Interviewer: One arginine on the target is surrounded by residues from the binder's framework and all three of its binding loops, the CDRs. The target is a thiamine-binding protein domain-containing protein from Spizellomycetales, possibly a single domain of it, and the binder is a nanobody.

The target sequence is: MKVVADFCLIPLGVGTSLTKYVAIVQQTLQASPHIKYLMHSCGTNIEGEWDHVMEAIKSCHTSLHTRHAVPRIHTTVRIGTRIDKDSSIQEKIDRVKSELESSSSSS

The starting nanobody is: QVQLVESGGGLVQAGDSLRLSCAASGRTFNLIDMGWFRQAPGKERERVASIVLGIGITDYADSVKGRFTISRDNAKRTLYLQMNTLKPEDTAVYYCAALDASARDYWGQGTQVTVSS

The two are predicted to dock like this:
Amino acid sequence: MKVVADFCLIPLGVGTSLTKYVAIVQQTLQASPHIKYLMHSCGTNIEGEWDHVMEAIKSCHTSLHTRHAVPRIHTTVRIGTRIDKDSSIQEKIDRVKSELESSSSSS
Amino acid sequence: QVQLVESGGGLVQAGDSLRLSCAASGRTFNLIDMGWFRQAPGKERERVASIVLGIGITDYADSVKGRFTISRDNAKRTLYLQMNTLKPEDTAVYYCAALDASARDYWGQGTQVTVSS
Repeated sequence: MKVVADFCLIPLGVGTSLTKYVAIVQQTLQASPHIKYLMHSCGTNIEGEWDHVMEAIKSCHTSLHTRHAVPRIHTTVRIGTRIDKDSSIQEKIDRVKSELESSSSSS
Repeated sequence: QVQLVESGGGLVQAGDSLRLSCAASGRTFNLIDMGWFRQAPGKERERVASIVLGIGITDYADSVKGRFTISRDNAKRTLYLQMNTLKPEDTAVYYCAALDASARDYWGQGTQVTVSS
């Protein structure tokens, strides 16, 4: 089952600077097979088969807990699935851009 | 699917230096992290140092900061731990570990480091 999701992973007990941990998450996703991802200011979009998406998020938790001394993590995940047509991060972005161009009558 | 082999352990005196090596073989292309752990007799295994493959972010246990350096030779698929200013409390079996993008752990058999006072 194809998933297009967004997740926000928050390391806790690590101080106020999160940039290091965000970089580790992005590197983990870059190495993850069978998924695509896109970082944004409030989290990360991710797409792939259900099991692959969940495994990639789990890998982020495992890396941070066992290798980077993160004692606690809270992750919020928003998951979309559909069976009536294909979906992707890029296709969702492109549909919104098309509507904006049509609504503004821009060229 | 990943094999890790440690080497470089031994008996040294306090204040000495030692370099551990870990050769990685097999399906290493999706590894995301490598590190060194240690276990002293009667104690739980603890993280010593880790390195994120690709971007090179490192983490160290407080007890070894400033004395130990983790590094990786990109060409040789080899992980190193340079241990300087060794103390008797550093005595332990040192394990190389790797984590892949599927959250699977791989462990070496370990190498003994003994630091006499």

Designer: That is target Arg67, numbering each chain sequentially rather than by an antibody scheme. Elsewhere, CDR2 lies against the target helix bearing Lys20, Ile24 and Gln27, and CDR3 follows the helix leading from Glu55 up to Arg67. Every structure and outcome we discuss is a computed prediction, not a measurement.

Interviewer: The first round pairs I57L with S102L. Binder Ile57 in CDR2 rests on target Lys20 and Ile24, and Ser102 in CDR3 hydrogen-bonds to target Glu55. Is predicted binding preserved, improved, or reduced?

Designer: Greatly reduced, so the starting design remains the incumbent, the best so far and the base for the next mutation. Leu57 keeps only target Lys20, while Leu102 meets target Pro33 in place of Glu55. Either change could be responsible.

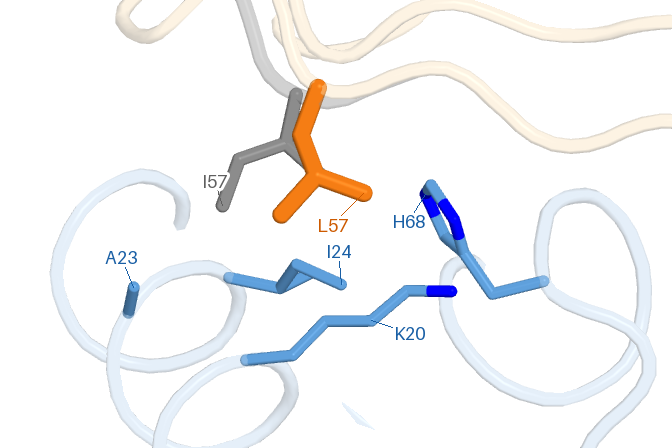
I57L beside target Lys20, Ala23, Ile24 and His68, with the old side chain gray, the new one orange and target residues blue. Throughout, dashed lines are the polar contacts of just the one model drawn; the text follows the consensus of the predictions, so the two can differ.

Interviewer: Next are I32L in CDR1, where the isoleucine sits against target Thr28, and G54S in CDR2, where the glycine grazes target Gln27. Do they make the modelled binding better?

Designer: No, far worse, and no reliable complex emerges. The fit may need isoleucine's shape or glycine's backbone freedom, but I can't separate the two.

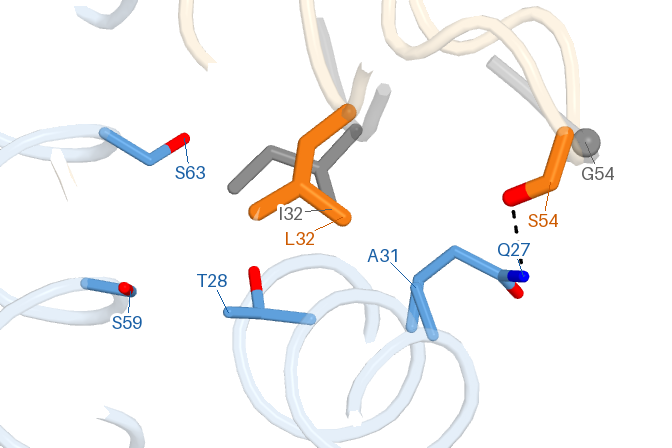
I32L and G54S, with target residues including Gln27, Thr28 and Ala31.

Interviewer: I57D alone replaces the isoleucine lying on target Lys20 and Ile24. True or false: this variant is predicted to bind less tightly than the incumbent.

Designer: True, by a wide margin, and its placement is uncertain. Aspartate could in principle pair with the lysine, but this patch probably prefers a nonpolar side chain covering Ile24 and the lysine's hydrocarbon stem.

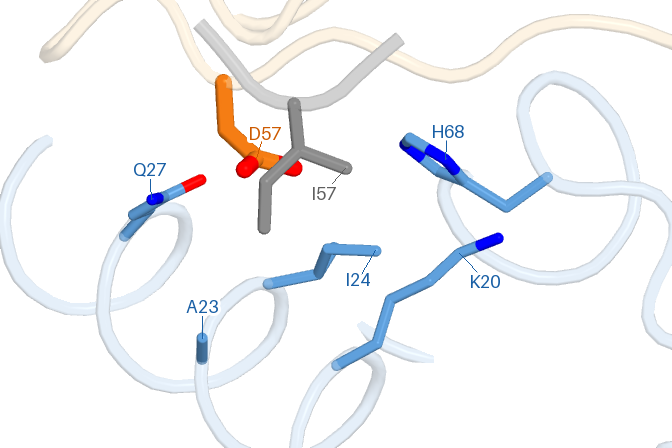
I57D near target Lys20, Ile24 and His68.

Interviewer: Binder Ser50 in CDR2 touches target Arg67 and hydrogen-bonds to its backbone. Which direction does computed affinity move with S50Y?

Designer: Sharply downward, with no dependable binding position. A tyrosine ring is probably too large for a spot where serine reaches the target's main chain.

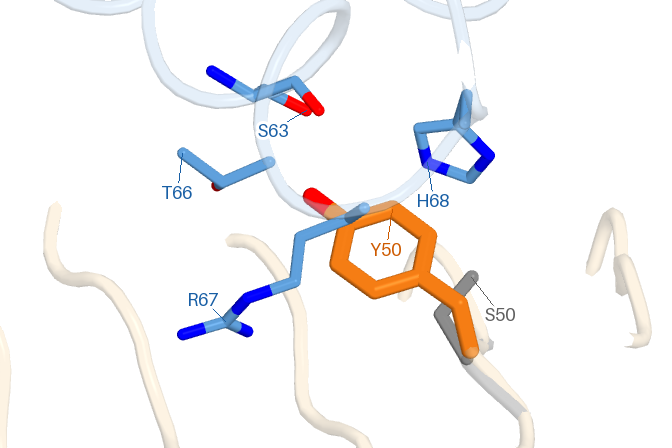
S50Y laid onto the incumbent's pose, by target Ser63, Thr66, Arg67 and His68.

Interviewer: Now D59S with A103Q. Binder Asp59 in CDR2 forms a salt bridge with target Lys20 and a hydrogen bond with His68. Ala103 in CDR3 contacts target Lys58 and Ser59. Is expected binding preserved, improved, or reduced?

Designer: Reduced. The new serine hydrogen-bonds to both of aspartate's partners, and Gln103 adds target Thr62 and the backbone of Glu55. Losing the charge pair may outweigh those additions, though the glutamine could also carry a cost.

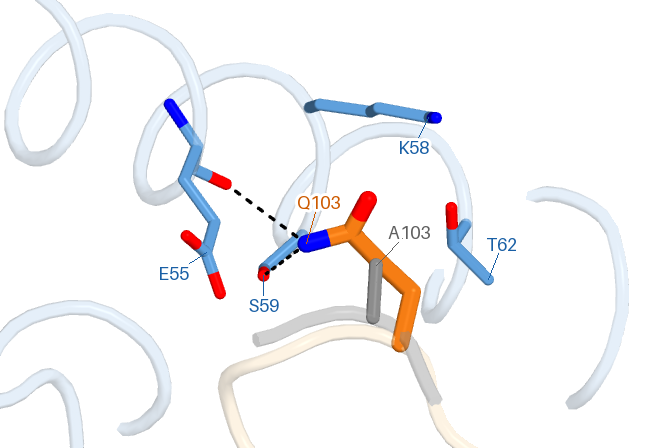
A103Q among target Glu55, Lys58, Ser59 and Thr62.

Interviewer: A103P changes that same alanine, together with F29S at a CDR1 position lacking steady target contact. Does the pair improve predicted binding?

Designer: Yes, and both mutations enter the incumbent. Ser29 has no steady contact either, while Pro103 lies on target Lys58, Ser59 and now Thr62. Its ring may add packing and stiffen the loop, but this round can't apportion the credit.

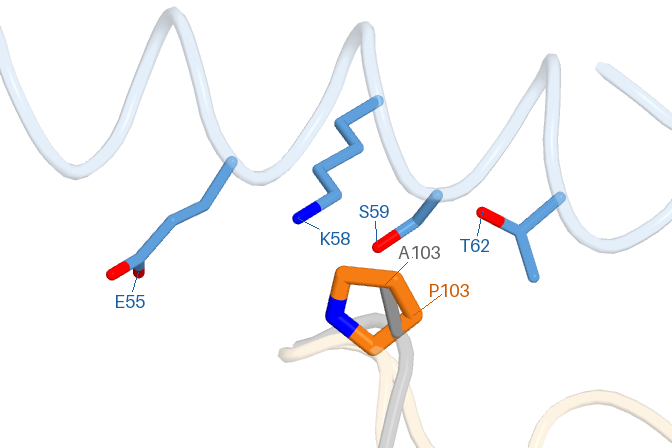
A103P facing target Glu55, Lys58, Ser59 and Thr62.

Interviewer: In this incumbent, Asp33 of CDR1 hydrogen-bonds to target Ser63 and His68 and leans on Arg67. True or false: D33G weakens the modelled binding.

Designer: True, severely, and the nanobody can't be placed with confidence. Glycine has no side chain to hydrogen-bond with this polar cluster, and it may also loosen the loop.

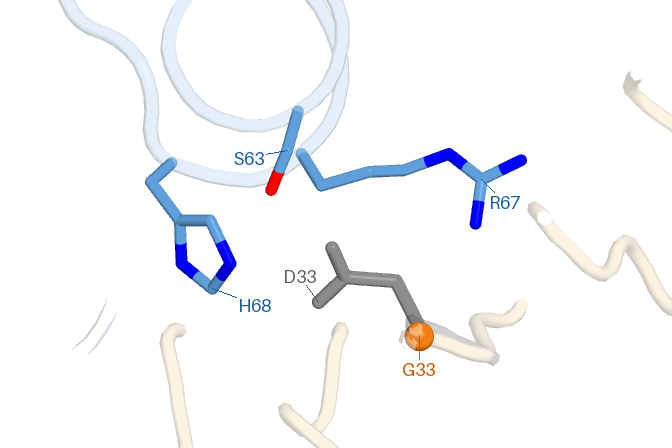
D33G overlaid on the incumbent's pose, with target Ser63, Arg67 and His68.

Interviewer: D33T replaces that aspartate again, alongside S102D, where the serine now only brushes target Glu55 and Ser59. Which way does predicted affinity go?

Designer: Far down, without a trustworthy structure. Branched threonine may fit poorly, or Asp102 may repel target Glu55.

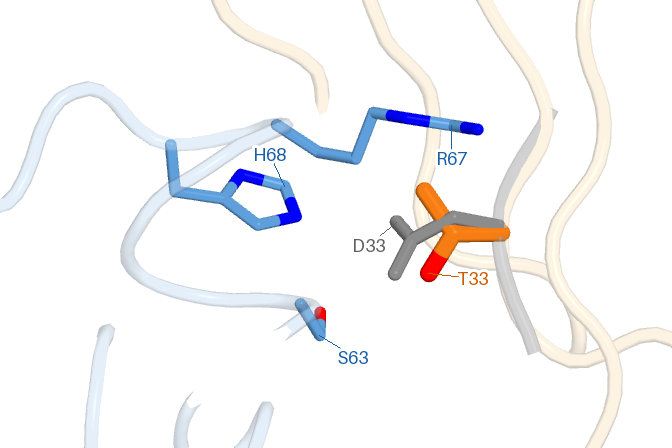
D33T set onto the incumbent's pose, near target Ser63, Arg67 and His68.

Interviewer: Take L31F with L99Y. Leu31 in CDR1 skims target Ala31, and Leu99 in CDR3 presses against target Thr62 and Ser63. Is computed binding preserved, improved, or reduced?

Designer: Heavily reduced, with no convincing arrangement of the chains. I suspect tyrosine crowds the helix, although the phenylalanine can't be cleared.

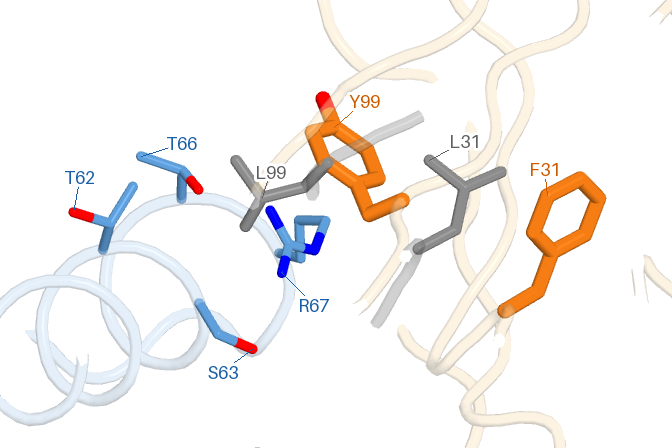
L99Y and L31F, with target Thr62, Ser63, Thr66 and Arg67.

Interviewer: Then L53I and S102P. Leu53 in CDR2 hardly reaches target Gln27, and binder Ser102 still just brushes target Glu55 and Ser59. Is this variant expected to bind better?

Designer: Yes, and it becomes the incumbent. The backbone of Ile53 hydrogen-bonds to target Gln27, and Pro102 settles against target Pro33 and Glu55. Binder Asn30 gains a hydrogen bond to target Ala31, while Ala101 loses one to target Ser59. Adjacent prolines may preshape CDR3, but either mutation could supply the gain.

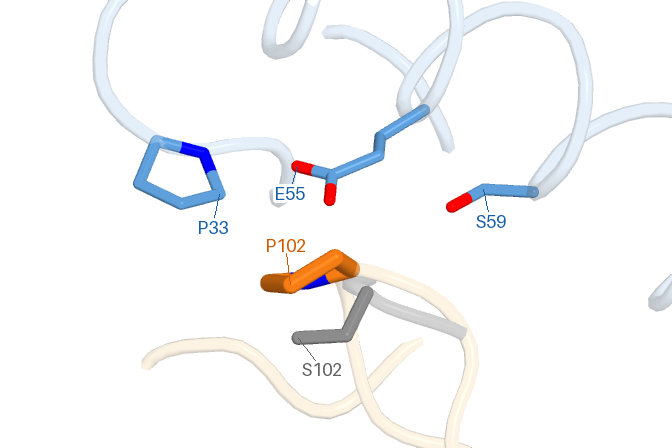
S102P next to target Pro33, Glu55 and Ser59.

Interviewer: D33M and I57L alter the residues facing target Ser63, Arg67 and His68, and target Lys20 and Ile24, respectively. True or false: predicted binding is weaker.

Designer: True, much weaker, leaving no reliable contacts to read. Methionine can't reproduce aspartate's hydrogen bonds, and leucine may again miss target Ile24.

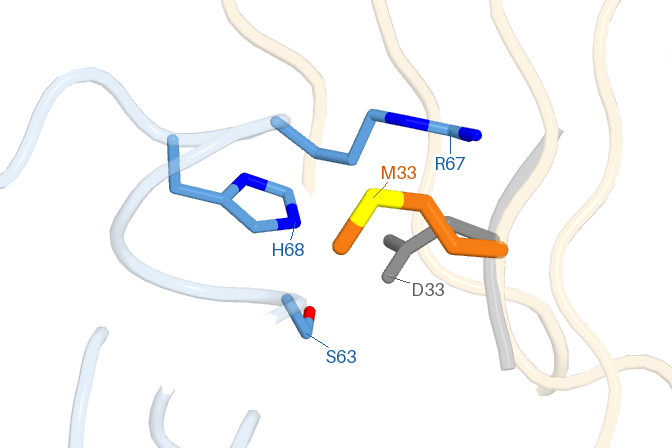
D33M superposed on the incumbent's pose, beside target Ser63, Arg67 and His68.

Interviewer: P103A restores the alanine where proline now touches target Glu55, Lys58, Ser59 and Thr62. Where does modelled affinity move?

Designer: Downward, so proline stays. Alanine retains only target Ser59 and Thr62, and neighbouring Pro102 loses target Pro33, although binder Ala101 regains some contacts. This isolates a benefit from Pro103, probably its broader packing and its hold on the loop's shape.

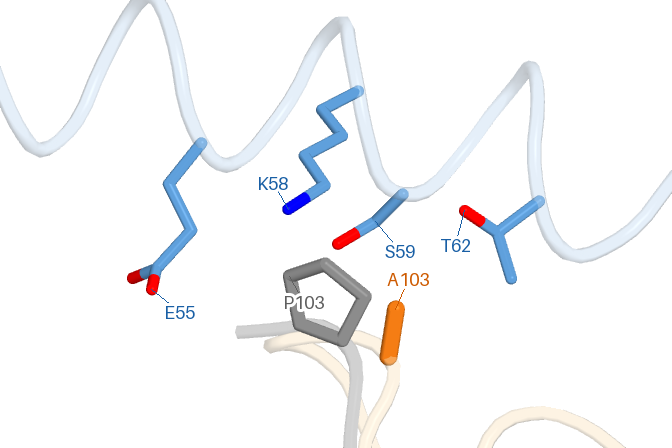
P103A against target Glu55, Lys58, Ser59 and Thr62.

Interviewer: Thr58 in CDR2 makes only glancing contact with target Lys20. Following T58Q, is predicted binding preserved, improved, or reduced?

Designer: Roughly preserved, and the incumbent stands. Glutamine's contact is just as marginal, which may be why the swap matters little.

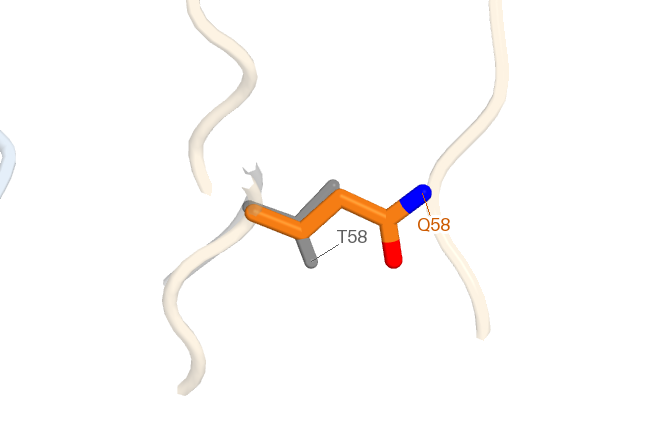
T58Q, with no target residue near enough to draw.

Interviewer: What about D33S alone, at the aspartate touching target Ser63, Arg67 and His68? Does computed binding rise?

Designer: No, it stays about the same, and aspartate is kept. Serine hydrogen-bonds to target Arg67 instead. That suggests a small polar side chain can suffice here without a negative charge.

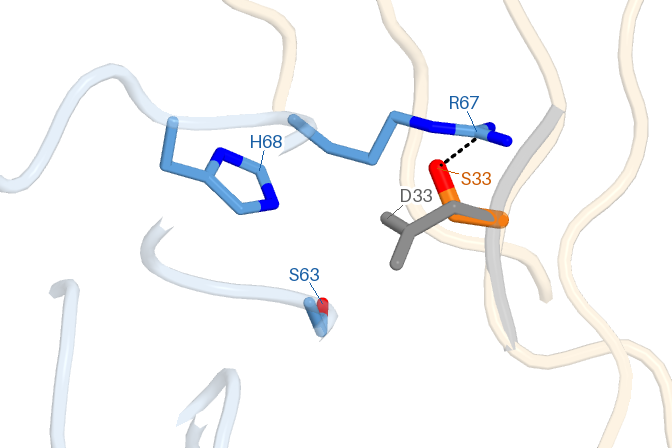
D33S with target Ser63, Arg67 and His68.

Interviewer: Consider N30A with G54D. Asn30 in CDR1 hydrogen-bonds to the backbone of target Ala31, and binder Gly54 grazes target Gln27. True or false: the variant is expected to bind less tightly.

Designer: True, far less. Ala30 loses that bond, though Asp54 gains one to target Gln27, and binder Ala101 slips off target Ser32. Those contacts hardly explain so large a drop; replacing glycine may strain CDR2.

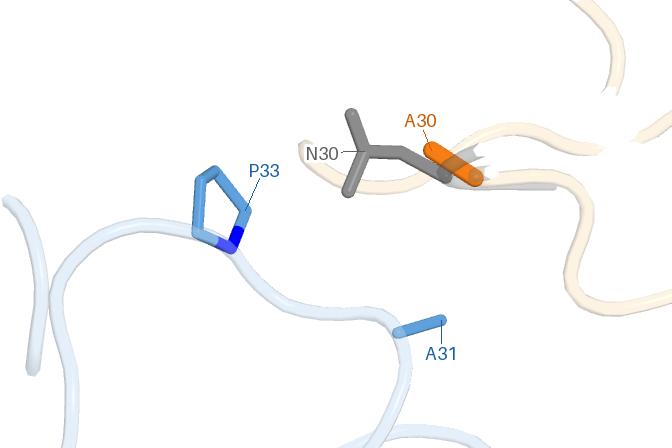
N30A near target Ala31 and Pro33.

Interviewer: M34D comes with L99S. Met34 in CDR1 scarcely meets target Arg67, while binder Leu99 covers target Thr62 and Ser63. Which direction does predicted affinity take?

Designer: Steeply downward, with no well-defined complex. Serine gives up most of leucine's nonpolar surface. The methionine's position also usually points into a nanobody's core, where a charge could disturb the fold.

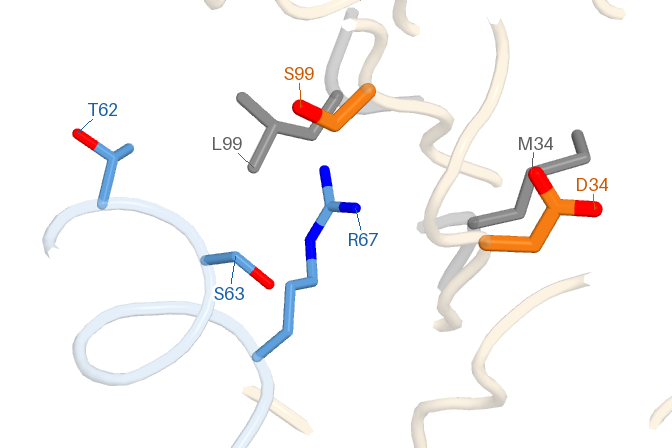
L99S and M34D, with target Thr62, Ser63 and Arg67.

Interviewer: Asp100 in CDR3 has no consistent target contact. With D100T, is modelled binding preserved, improved, or reduced?

Designer: Improved, making this the incumbent. Thr100 only brushes target Ser59, but binder Leu99 now reaches target Arg67, while Asn30 loses its bond to target Ala31. The benefit seems indirect, perhaps through loop shape or the removal of a charge.

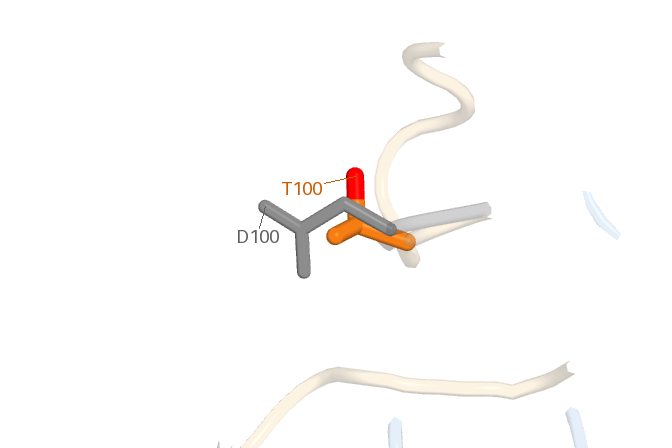
D100T, with no target residue close enough to show.

Interviewer: D59E lengthens the aspartate bridging target Lys20 and His68, and L99I reshapes the leucine on target Thr62, Ser63 and Arg67. Do they strengthen predicted binding?

Designer: No, it is far weaker. Glu59 keeps the salt bridge but loses the hydrogen bond to target His68, and Ile99 loses target Ser63. Target Arg67 also switches its salt bridge from binder Asp105 to Asp33. Exact length or branching apparently matters at one or both positions.

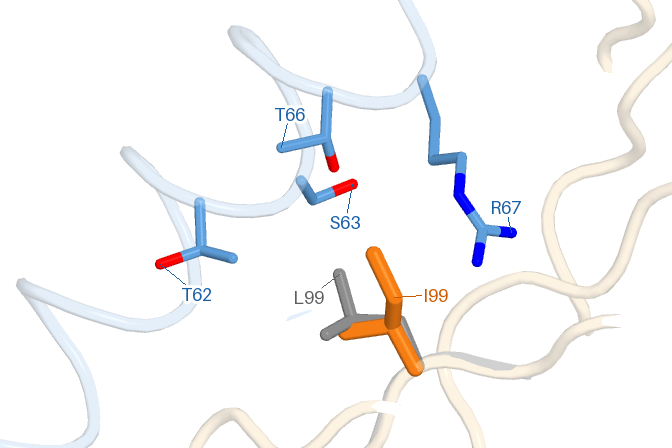
L99I beside target Thr62, Ser63, Thr66 and Arg67.

Interviewer: I57S replaces the isoleucine on target Lys20 and Ile24, and A98G trims a CDR3 alanine at the edge of target Arg67. Which way does computed affinity move?

Designer: A long way down. Ser57 merely skims target Lys20 and His68, although binder Thr58 gains a backbone hydrogen bond to that lysine. Uncovering target Ile24 is a plausible cause, and the glycine may contribute.

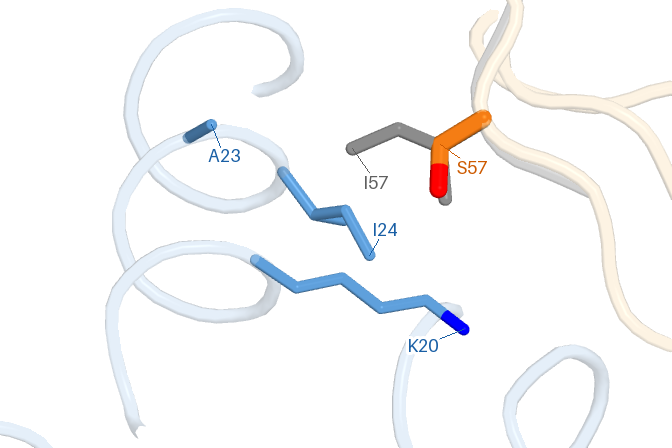
I57S facing target Lys20, Ala23 and Ile24.

Interviewer: Which design is best overall?

Designer: The one carrying F29S, L53I, D100T, S102P and A103P. It is predicted to bind far better than the start, and its modelled interface is confident.

Its sequence is: QVQLVESGGGLVQAGDSLRLSCAASGRTSNLIDMGWFRQAPGKERERVASIVIGIGITDYADSVKGRFTISRDNAKRTLYLQMNTLKPEDTAVYYCAALTAPPRDYWGQGTQVTVSS

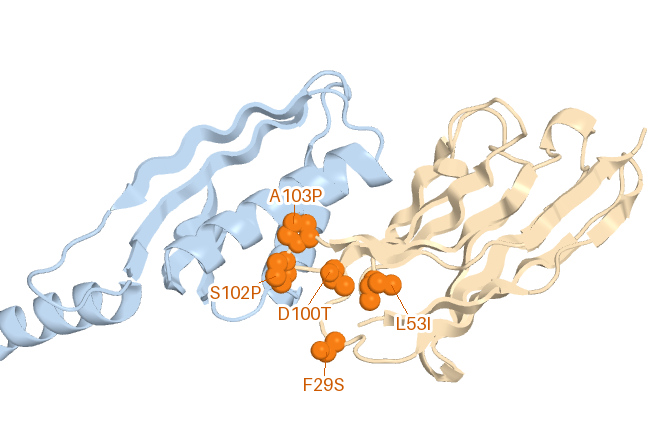
The whole final complex, with the target pale blue, the binder pale orange and side chains that differ from the start as orange spheres.

Interviewer: So what does this target want from a binder?

Designer: The predictions favor enclosing target Arg67 with framework Phe37 and Arg47, a small Ser50, a leucine at 99 and a salt bridge from Asp105, though the framework residues and Asp105 are never varied. Binder position 33 suits a small hydrogen-bonding side chain, aspartate or serine. In CDR2, the models favor nonpolar Ile57 over target Lys20 and Ile24, and Asp59 between target Lys20 and His68. In CDR3 they favor Thr100 and Pro103, each supported by a single mutation, whereas Pro102 is supported only jointly with Ile53.

The clearest things to avoid in the binder are a bulky ring at 50, glycine at 33 and a negative charge at 57. Replacing Gly54, Asp59 or Leu99 also fares poorly in the predictions, though always alongside another mutation, so those cautions are less certain.